# A helical minibinder against a DUF4242 protein

Our target is a DUF4242 domain-containing protein from Alphaproteobacteria: MGEGSEMKHFMCTHSYLSGDAKENVVNELRESTDRDFFEFYQSDKARVLQHWAGKDEFFFCHWEAESADDIHELLSKAGADDVIITLANEMQRYITSHNIEDKKLVIPEDE

And here is the 94-residue minibinder we start from: HRERRRERRRERILEKYFELKGQFEKKFPGEESEELDRIFEIMYEFIDNDQYEDLEELKERVERLAEENPELEEQLQYIAKIMKMLLFADKQFQ

Predicted starting complex, target first:
């Protein structure tokens, strides 16, 4: 019985490639809802769970994915790589007050 | 133990360097440029030797090269963004 791949969690850092790229994305976002955003950025192997954008250069997403490559593949197919660059950092401890599972906390191996 | 922490930090930044370089290669497939290859080699050397002030200076030089070289402007701007992300990642570990 083949095991399904375990989902991992990533903190992704993004930056727009140019001011023009940013303007194009922002114009599309003005017509989008949170439902549109999350339905768009998903596949069988990767999906965005949270998104944070402020006024500074970098913005961030929390992803659930089988691998960082699956995140990059989805972003490439979605055309996001034409306007942003992405660095995916795997996070071994992910907890949220929204879904408490009462499990022991994971301690990343380097600690 | 200071040497061990420095080595782990360097390794993590180098992993990010290769991740971002891979994205560059996917966006600009089949590009063979000795100039671009040399810039990536210098970036690697600066990261490997903890020379982040030099990496910042390289980023600024590459930004100027992009303005002066329309044929490579897009590639050079992308590389400058890579360096900006690596410099940002470095600050996260300070």
């Amino acid at each position: 019985m083949g095991e399904g791949s375990e989902m991992k969690h990533f903190m992704c850092t993004h930056s727009y490639l140019s001011g023009d790229a940013k303007e194009n994305v922002v114009n599309e976002l003005r017509e989008s809802t949170d439902r549109d955003f999350f339905e768009f950025y998903q596949s069988d192997k990767a999906r965005v769970l949270q998104h944070w954008a402020g006024k500074d250069e970098f913005f961030f997403c929390h992803w659930e994915a089988e691998s960082a490559d699956d995140i990059h593949e989805l972003l490439s197919k979605a055309g996001a790589d034409d306007v942003i660059i992405t660095l995916a950092n795997e996070m071994q401890r992910y907890i949220t007050s929204h879904n408490i599972e009462d499990k022991k906390l994971v301690i990343p191996e380097d600690e | 133990h200071r040497e061990r922490r420095r080595e782990r930090r360097r390794e993590r930044i180098l992993e990010k360097y290769f991740e971002l370089k891979g994205q560059f290669e996917k966006k600009f497939p089949g590009e063979e440029s000795e100039e671009l290859d040399r810039i990536f080699e210098i970036m690697y050397e600066f990261i490997d030797n903890d020379q982040y002030e030099d990496l910042e200076e390289l980023k600024e030089r590459v930004e100027r090269l992009a303005e002066e070289n329309p044929e490579l402007e897009e590639q050079l701007q992308y590389i400058a963004k890579i360096m900006k992300m690596l410099l940002f990642a470095d600050k996260q570990f300070q």

Let's look at the site. The target's strands present Thr13, Phe60, Ile85 and Leu87, with Glu57 and Phe58 on a loop and His72 on a helix. The binder meets this surface with its first and fourth helices.

We'll compare each mutant with the working design, meaning the best one so far. Every structure and every change in binding here is a computed prediction, and none is a measurement.

## The fourth helix and the target's strands

We begin with tyrosine in place of the binder's Met85, which rests against the target's Thr13, Phe58, Ile85 and Leu87. This is expected to hurt badly. No reliable bound arrangement emerges, perhaps because a large, rigid ring cannot fit where flexible methionine does.

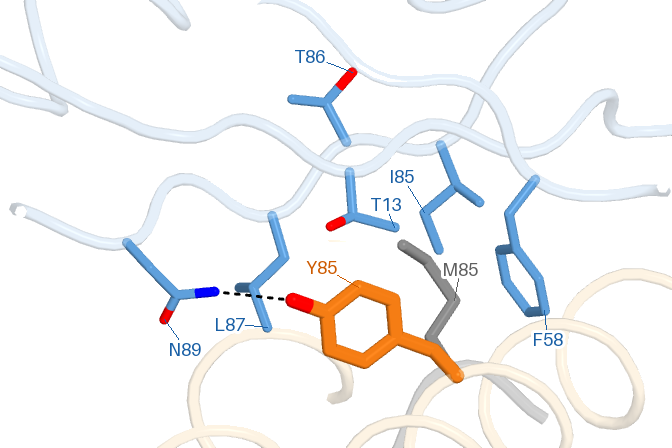
Tyrosine (orange) in place of binder Met85 (gray), with target residues including Thr13, Phe58, Ile85 and Leu87 in blue. Each close-up shows one of several predicted models, with close polar atoms joined by dashes; the discussion ignores those that don't recur across predictions.

One turn along, we have isoleucine in place of binder Phe88, whose ring touches the target's Thr13, Phe58 and Phe60. The prediction is that this hurts. Isoleucine keeps only Phe58, which suggests it lacks the breadth to cover this aromatic patch.

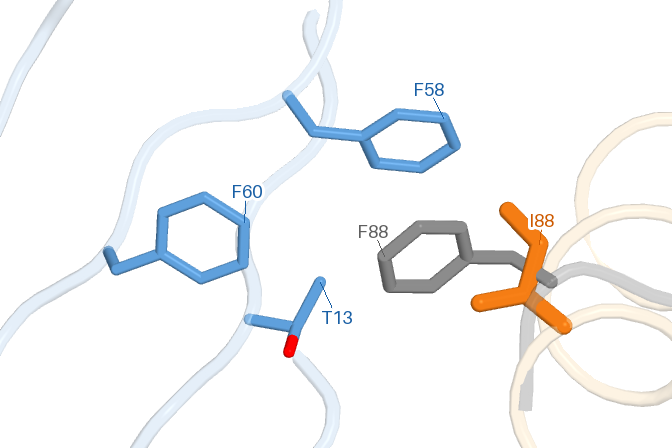
Isoleucine in place of binder Phe88, beside target Thr13, Phe58 and Phe60.

Now a pair: threonine in place of binder Lys16, and valine in place of Met85. The lysine touches target Leu87 and hydrogen-bonds to Asn89, while the methionine sits among the neighbors we just met. Together they are expected to hurt. Both new side chains reach only target Leu87. They may be too short, but we can't divide the blame.

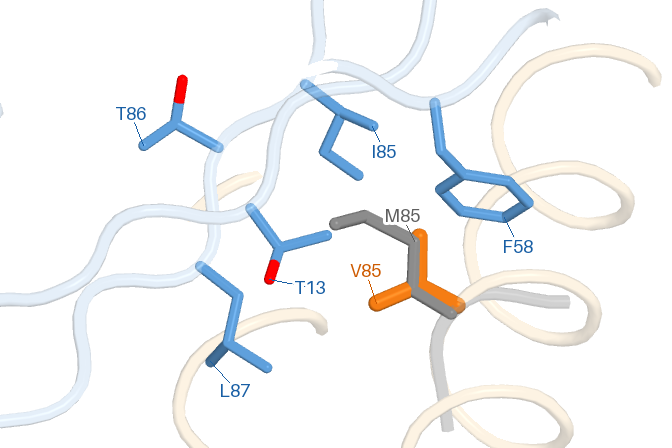
Valine in place of binder Met85, near target Thr13, Phe58, Ile85 and Leu87.

## Polar contacts and the hydrophobic patch beside them

Binder Glu19 lies against target Leu87 and hydrogen-bonds to His72 and the backbone of Ala88. Take glutamine in place of Glu19, along with isoleucine in place of Phe88 on the aromatic patch. Predicted binding hardly moves. Glutamine keeps both hydrogen bonds and adds packing against their partners, while isoleucine again reaches only target Phe58. Since that isoleucine was unfavorable alone, glutamine may be compensating.

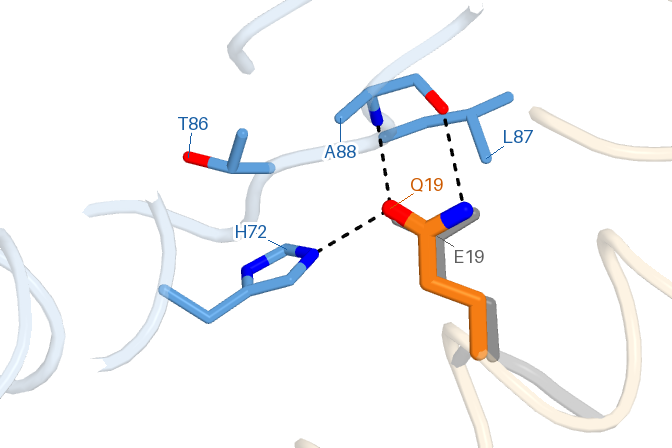
Glutamine in place of binder Glu19, near target His72, Leu87 and Ala88.

What about aspartate in place of Glu19, shortening the binder's link to target His72 and Ala88? It is expected neither to help nor to hurt. Aspartate only grazes target His72 and Leu87, so glutamate's hydrogen bonds seem to bring little net benefit.

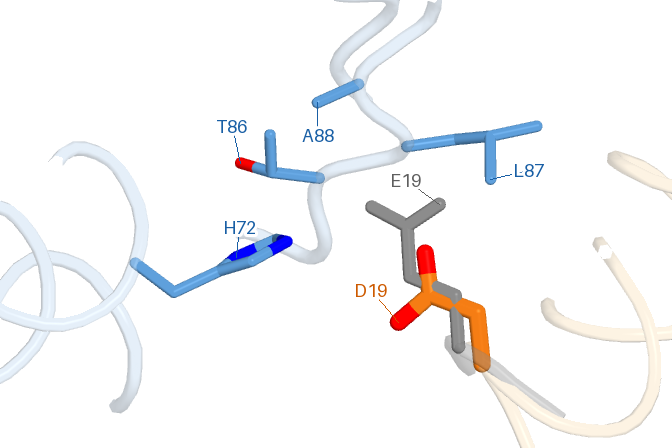
Aspartate in place of binder Glu19, near target His72, Leu87 and Ala88.

Next comes glutamate in place of binder Arg12, which forms a salt bridge with target Asp110. The prediction is essentially unchanged. Glutamate finds no lasting partner, and the bridge appears dispensable, as charge pairs exposed to water often are.

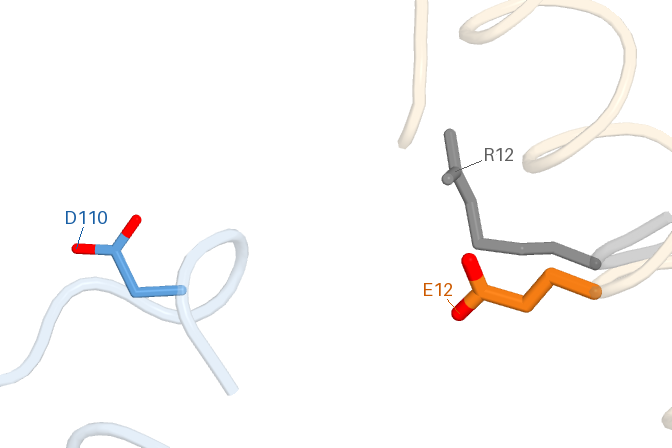
Glutamate in place of binder Arg12, with target Asp110.

Binder Lys84 leans on target Glu57 and forms a salt bridge with it. With proline in place of Lys84, we expect about the same binding. Proline merely brushes target Glu57 and Phe58. It usually strains a helix, and the contacts don't clearly explain this tolerance, though binder Phe93 does gain a contact with target Asn89.

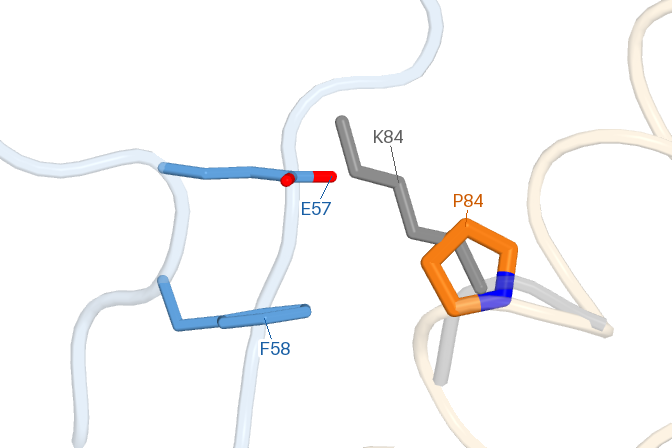
Proline in place of binder Lys84, beside target Glu57 and Phe58.

This mutant has aspartate in place of binder Lys16, the partner of target Leu87 and Asn89, plus tyrosine in place of Met85 against the strands. It is expected to hurt a great deal. There is no dependable model of the complex. Tyrosine did that alone, so we learn little about aspartate.

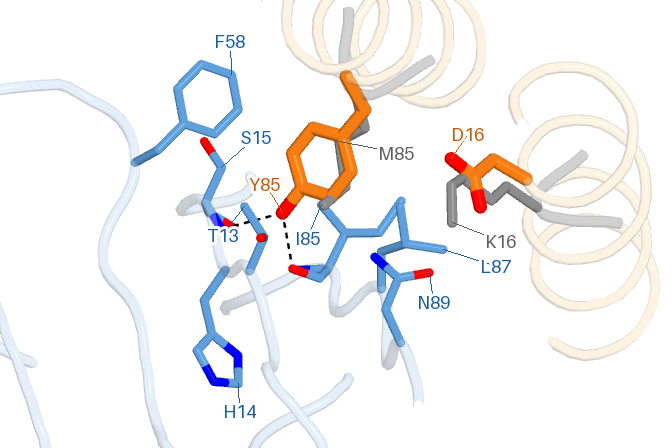
Tyrosine and aspartate in place of binder Met85 and Lys16, near target Phe58, Ile85, Leu87 and Asn89.

Consider arginine in place of binder Phe88, facing target Thr13, Phe58 and Phe60. The model has this hurting severely, with no trustworthy placement of the binder. Putting a charge against a largely nonpolar patch is probably costly.

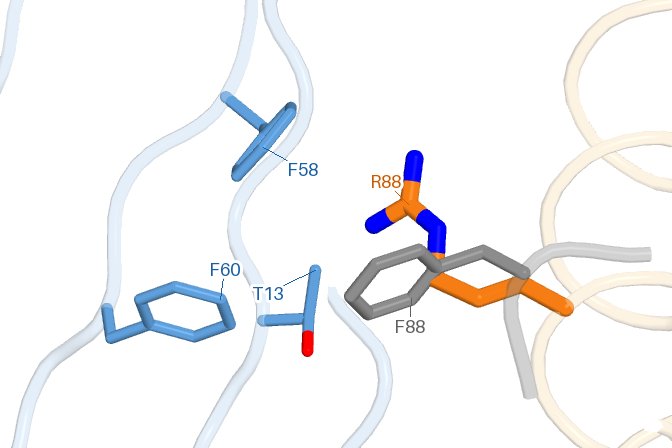
Arginine in place of binder Phe88, with target Thr13, Phe58 and Phe60.

Now take glutamine in place of Glu19 by itself, where the binder meets target His72, Leu87 and Ala88. This is expected to help, and it becomes the working design. Glutamine keeps the hydrogen bonds to His72 and the Ala88 backbone and settles against Ala88. Binder Gln23 switches its hydrogen bond from the target's Thr86 backbone to His72, while binder Lys16 loses its bond to target Asn89. Plausibly, a neutral amide offers glutamate's reach without the cost of pulling a charge out of water.

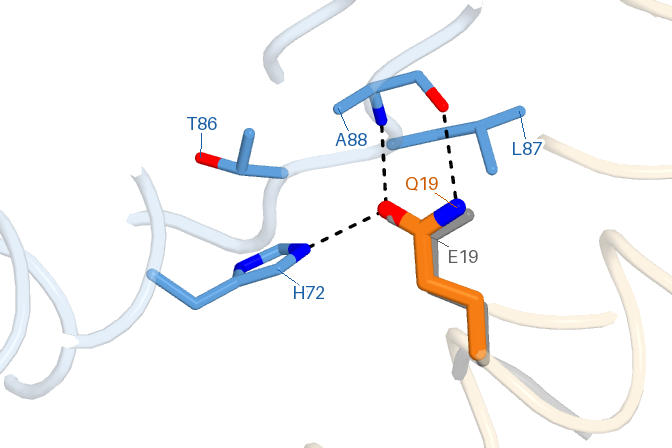
Glutamine in place of binder Glu19, with target His72, Thr86, Leu87 and Ala88.

## Around the target's Leu87 and Glu57

With Gln19 carried forward, we try phenylalanine in place of binder Leu20, which sits on target Ile85 and Leu87. The expected harm is large. The ring still touches both, but binder Met85 loses target Leu87, and binder Gln23 moves its hydrogen bond back to target Thr86. The extra bulk may be disturbing its neighbors.

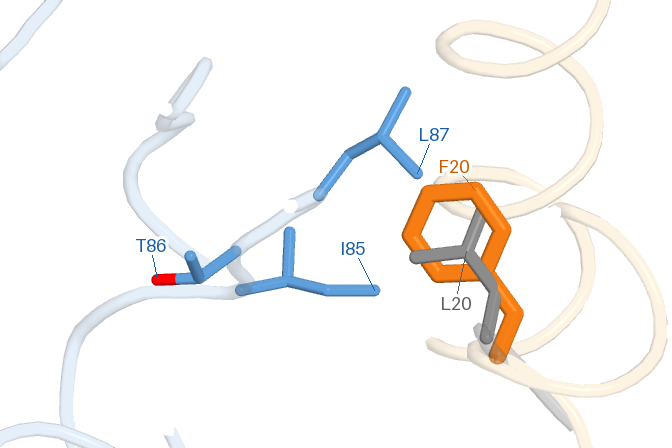
Phenylalanine in place of binder Leu20, beside target Ile85, Thr86 and Leu87.

Then there is arginine in place of Lys84, the binder's salt-bridge partner for target Glu57. It makes no appreciable predicted difference. The bridge survives, but given the proline result, this position seems to ask for little.

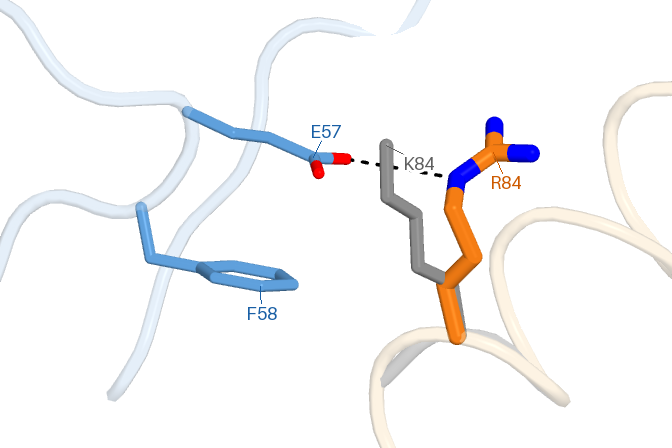
Arginine in place of binder Lys84, beside target Glu57 and Phe58.

Here we have asparagine in place of binder Lys16 and isoleucine in place of Met85. At this point the lysine touches only target Leu87, and the methionine touches target Thr13, His14, Phe58, Ile85 and Leu87. The pair is expected to help, so both join Gln19 in the working design. Asparagine keeps target Leu87 and restores the hydrogen bond to Asn89. The new isoleucine nestles against target Ser15, Ile85 and Leu87, and binder Phe93 gains target Asn89. The recovered bond or a snugger hydrophobic fit could be responsible, but neither replacement is tested alone.

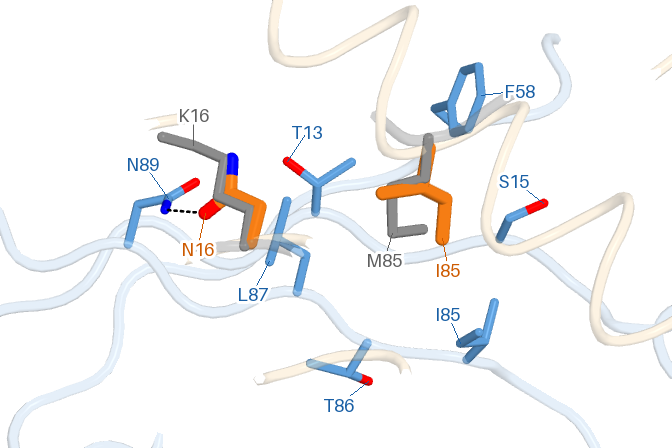
Isoleucine and asparagine in place of binder Met85 and Lys16, near target Ser15, Ile85, Leu87 and Asn89.

## The target's His72 and the aromatic patch

Binder Gln19 now touches and hydrogen-bonds to both target His72 and Ala88. This mutant has histidine in place of Gln19, and serine in place of binder Ala89, which just skims target Leu87. We expect it to hurt substantially. Histidine holds target His72 but loses Ala88, serine makes only glancing contact, and the binder's Asn16 and Gln23 lose their hydrogen bonds. A disrupted polar network is a likely cause, and either replacement could contribute.

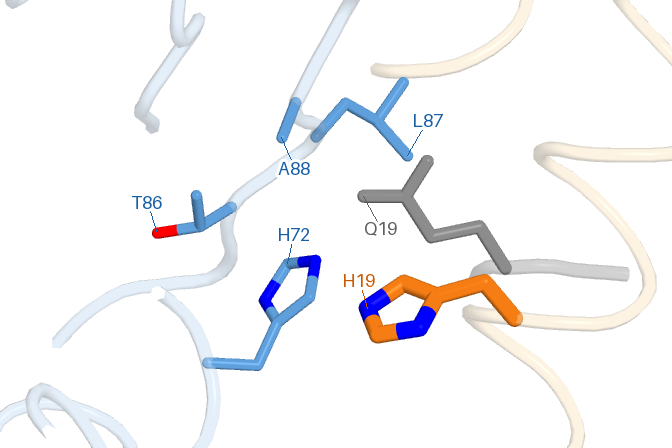
Histidine in place of binder Gln19, near target His72, Leu87 and Ala88.

Suppose we put tryptophan in place of that same Gln19, with asparagine in place of binder Lys26, which hardly reaches target His72, Glu73 and Ser76. Predicted binding suffers heavily. Tryptophan bonds to target His72 but misses Ala88, and asparagine has no stable contact. The missing backbone bond is again a suspect, though it isn't isolated.

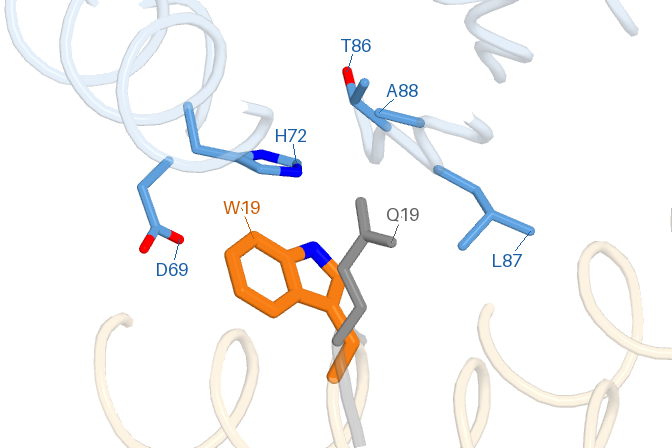
Tryptophan in place of binder Gln19, near target Asp69, His72 and Ala88.

Another pairing puts asparagine in place of Gln19 and arginine in place of binder Lys81. That lysine hydrogen-bonds to target Ser15 and the Tyr16 backbone, touches Leu17 and forms a salt bridge with Glu57. The combination is expected to hurt sharply. Arginine preserves all those contacts, whereas asparagine loses both of glutamine's hydrogen bonds. That points tentatively to an amide one carbon too short.

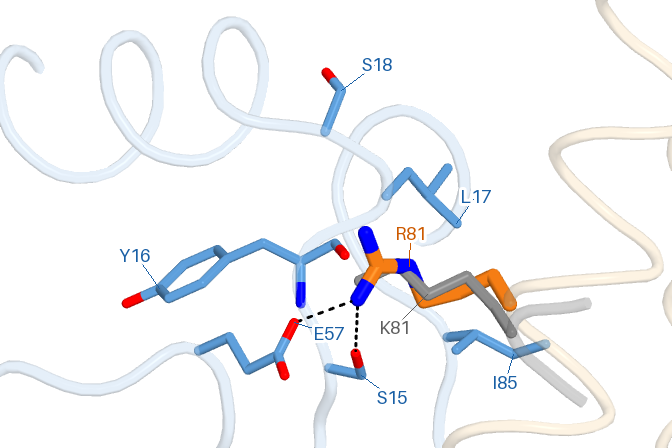
Arginine in place of binder Lys81, near target Ser15, Tyr16, Leu17 and Glu57.

Farther along the binder's first helix, we have tyrosine in place of Gln23 and asparagine in place of Lys27. The old residues hydrogen-bond to target His72 and the Asp81 backbone, respectively. According to the prediction, this hurts. Tyrosine lies against target His72 but bonds to Asp69, and asparagine scarcely reaches Asp81. The new bond apparently doesn't repay the lost ones.

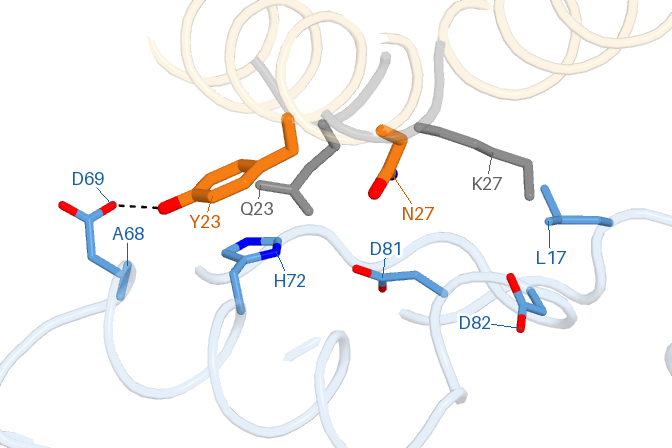
Tyrosine and asparagine in place of binder Gln23 and Lys27, near target Asp69, His72 and Asp81.

On the binder's fourth helix, take arginine in place of Phe88 and lysine in place of Phe93. The first ring covers the aromatic patch, and the second touches target Asn89 and Met91. These replacements are expected to hurt. In this setting arginine does lie against target Phe58 and Phe60, but it misses Thr13, and lysine finds no steady partner. Lost nonpolar packing at either position could explain it.

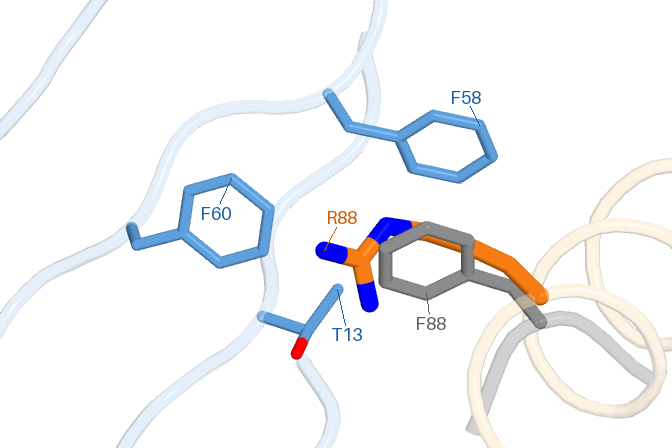
Arginine in place of binder Phe88, beside target Thr13, Phe58 and Phe60.

Now combine leucine in place of Gln23, the binder's hydrogen-bond partner for target His72, with isoleucine in place of Phe88 on the aromatic patch. The expectation is that it hurts. Leucine touches His72 but cannot hydrogen-bond, and isoleucine keeps only target Phe58. Binder Lys81 also loses its links to target Tyr16 and Glu57. Isoleucine was unfavorable alone, so leucine's share is uncertain.

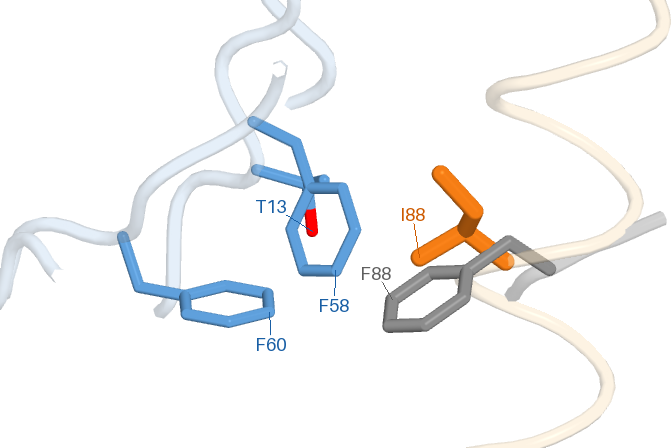
Isoleucine in place of binder Phe88, with target Thr13, Phe58 and Phe60.

## The whole interface

The best design overall has asparagine in place of Lys16, glutamine in place of Glu19 and isoleucine in place of Met85. It is predicted to bind far better than the start, and its interface is modelled with confidence.

Here is its sequence: HRERRRERRRERILENYFQLKGQFEKKFPGEESEELDRIFEIMYEFIDNDQYEDLEELKERVERLAEENPELEEQLQYIAKIMKILLFADKQFQ

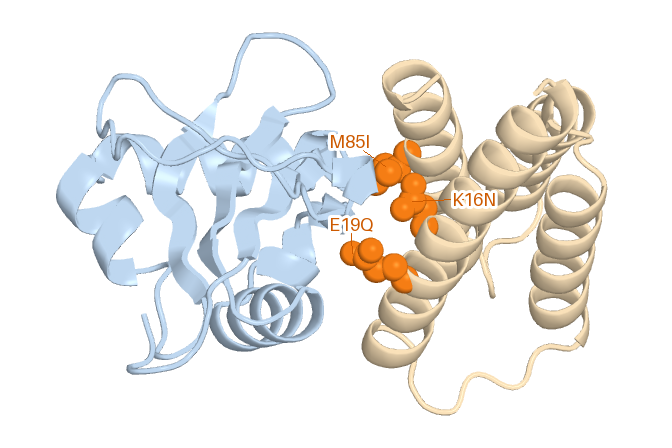
The final complex, with the target pale blue, the binder pale orange and the side chains that differ from the start as orange spheres.

So what does this target want? At the center, the predictions favor medium-sized aliphatic side chains, the binder's Leu20 and Ile85, against the target's Ile85 and Leu87. Beside them, they favor a broad nonpolar ring, binder Phe88, over target Thr13, Phe58 and Phe60.

Along the binder's first helix, they favor neutral amides. The clearest case is Gln19, spanning target His72 and the Ala88 backbone. Support for the binder's Asn16 and Gln23 comes only from paired replacements. The binder's Lys27, Tyr78, Lys81 and Phe93 complete the modelled interface, though their individual worth is untested, while the salt bridges from Arg12 and Lys84 look optional.

On the binder, the predictions argue against aromatic bulk at positions 20 and 85, and against a smaller or charged residue at 88. More tentatively, they disfavor trading Gln19 for a side chain that gives up its bond to the target's backbone.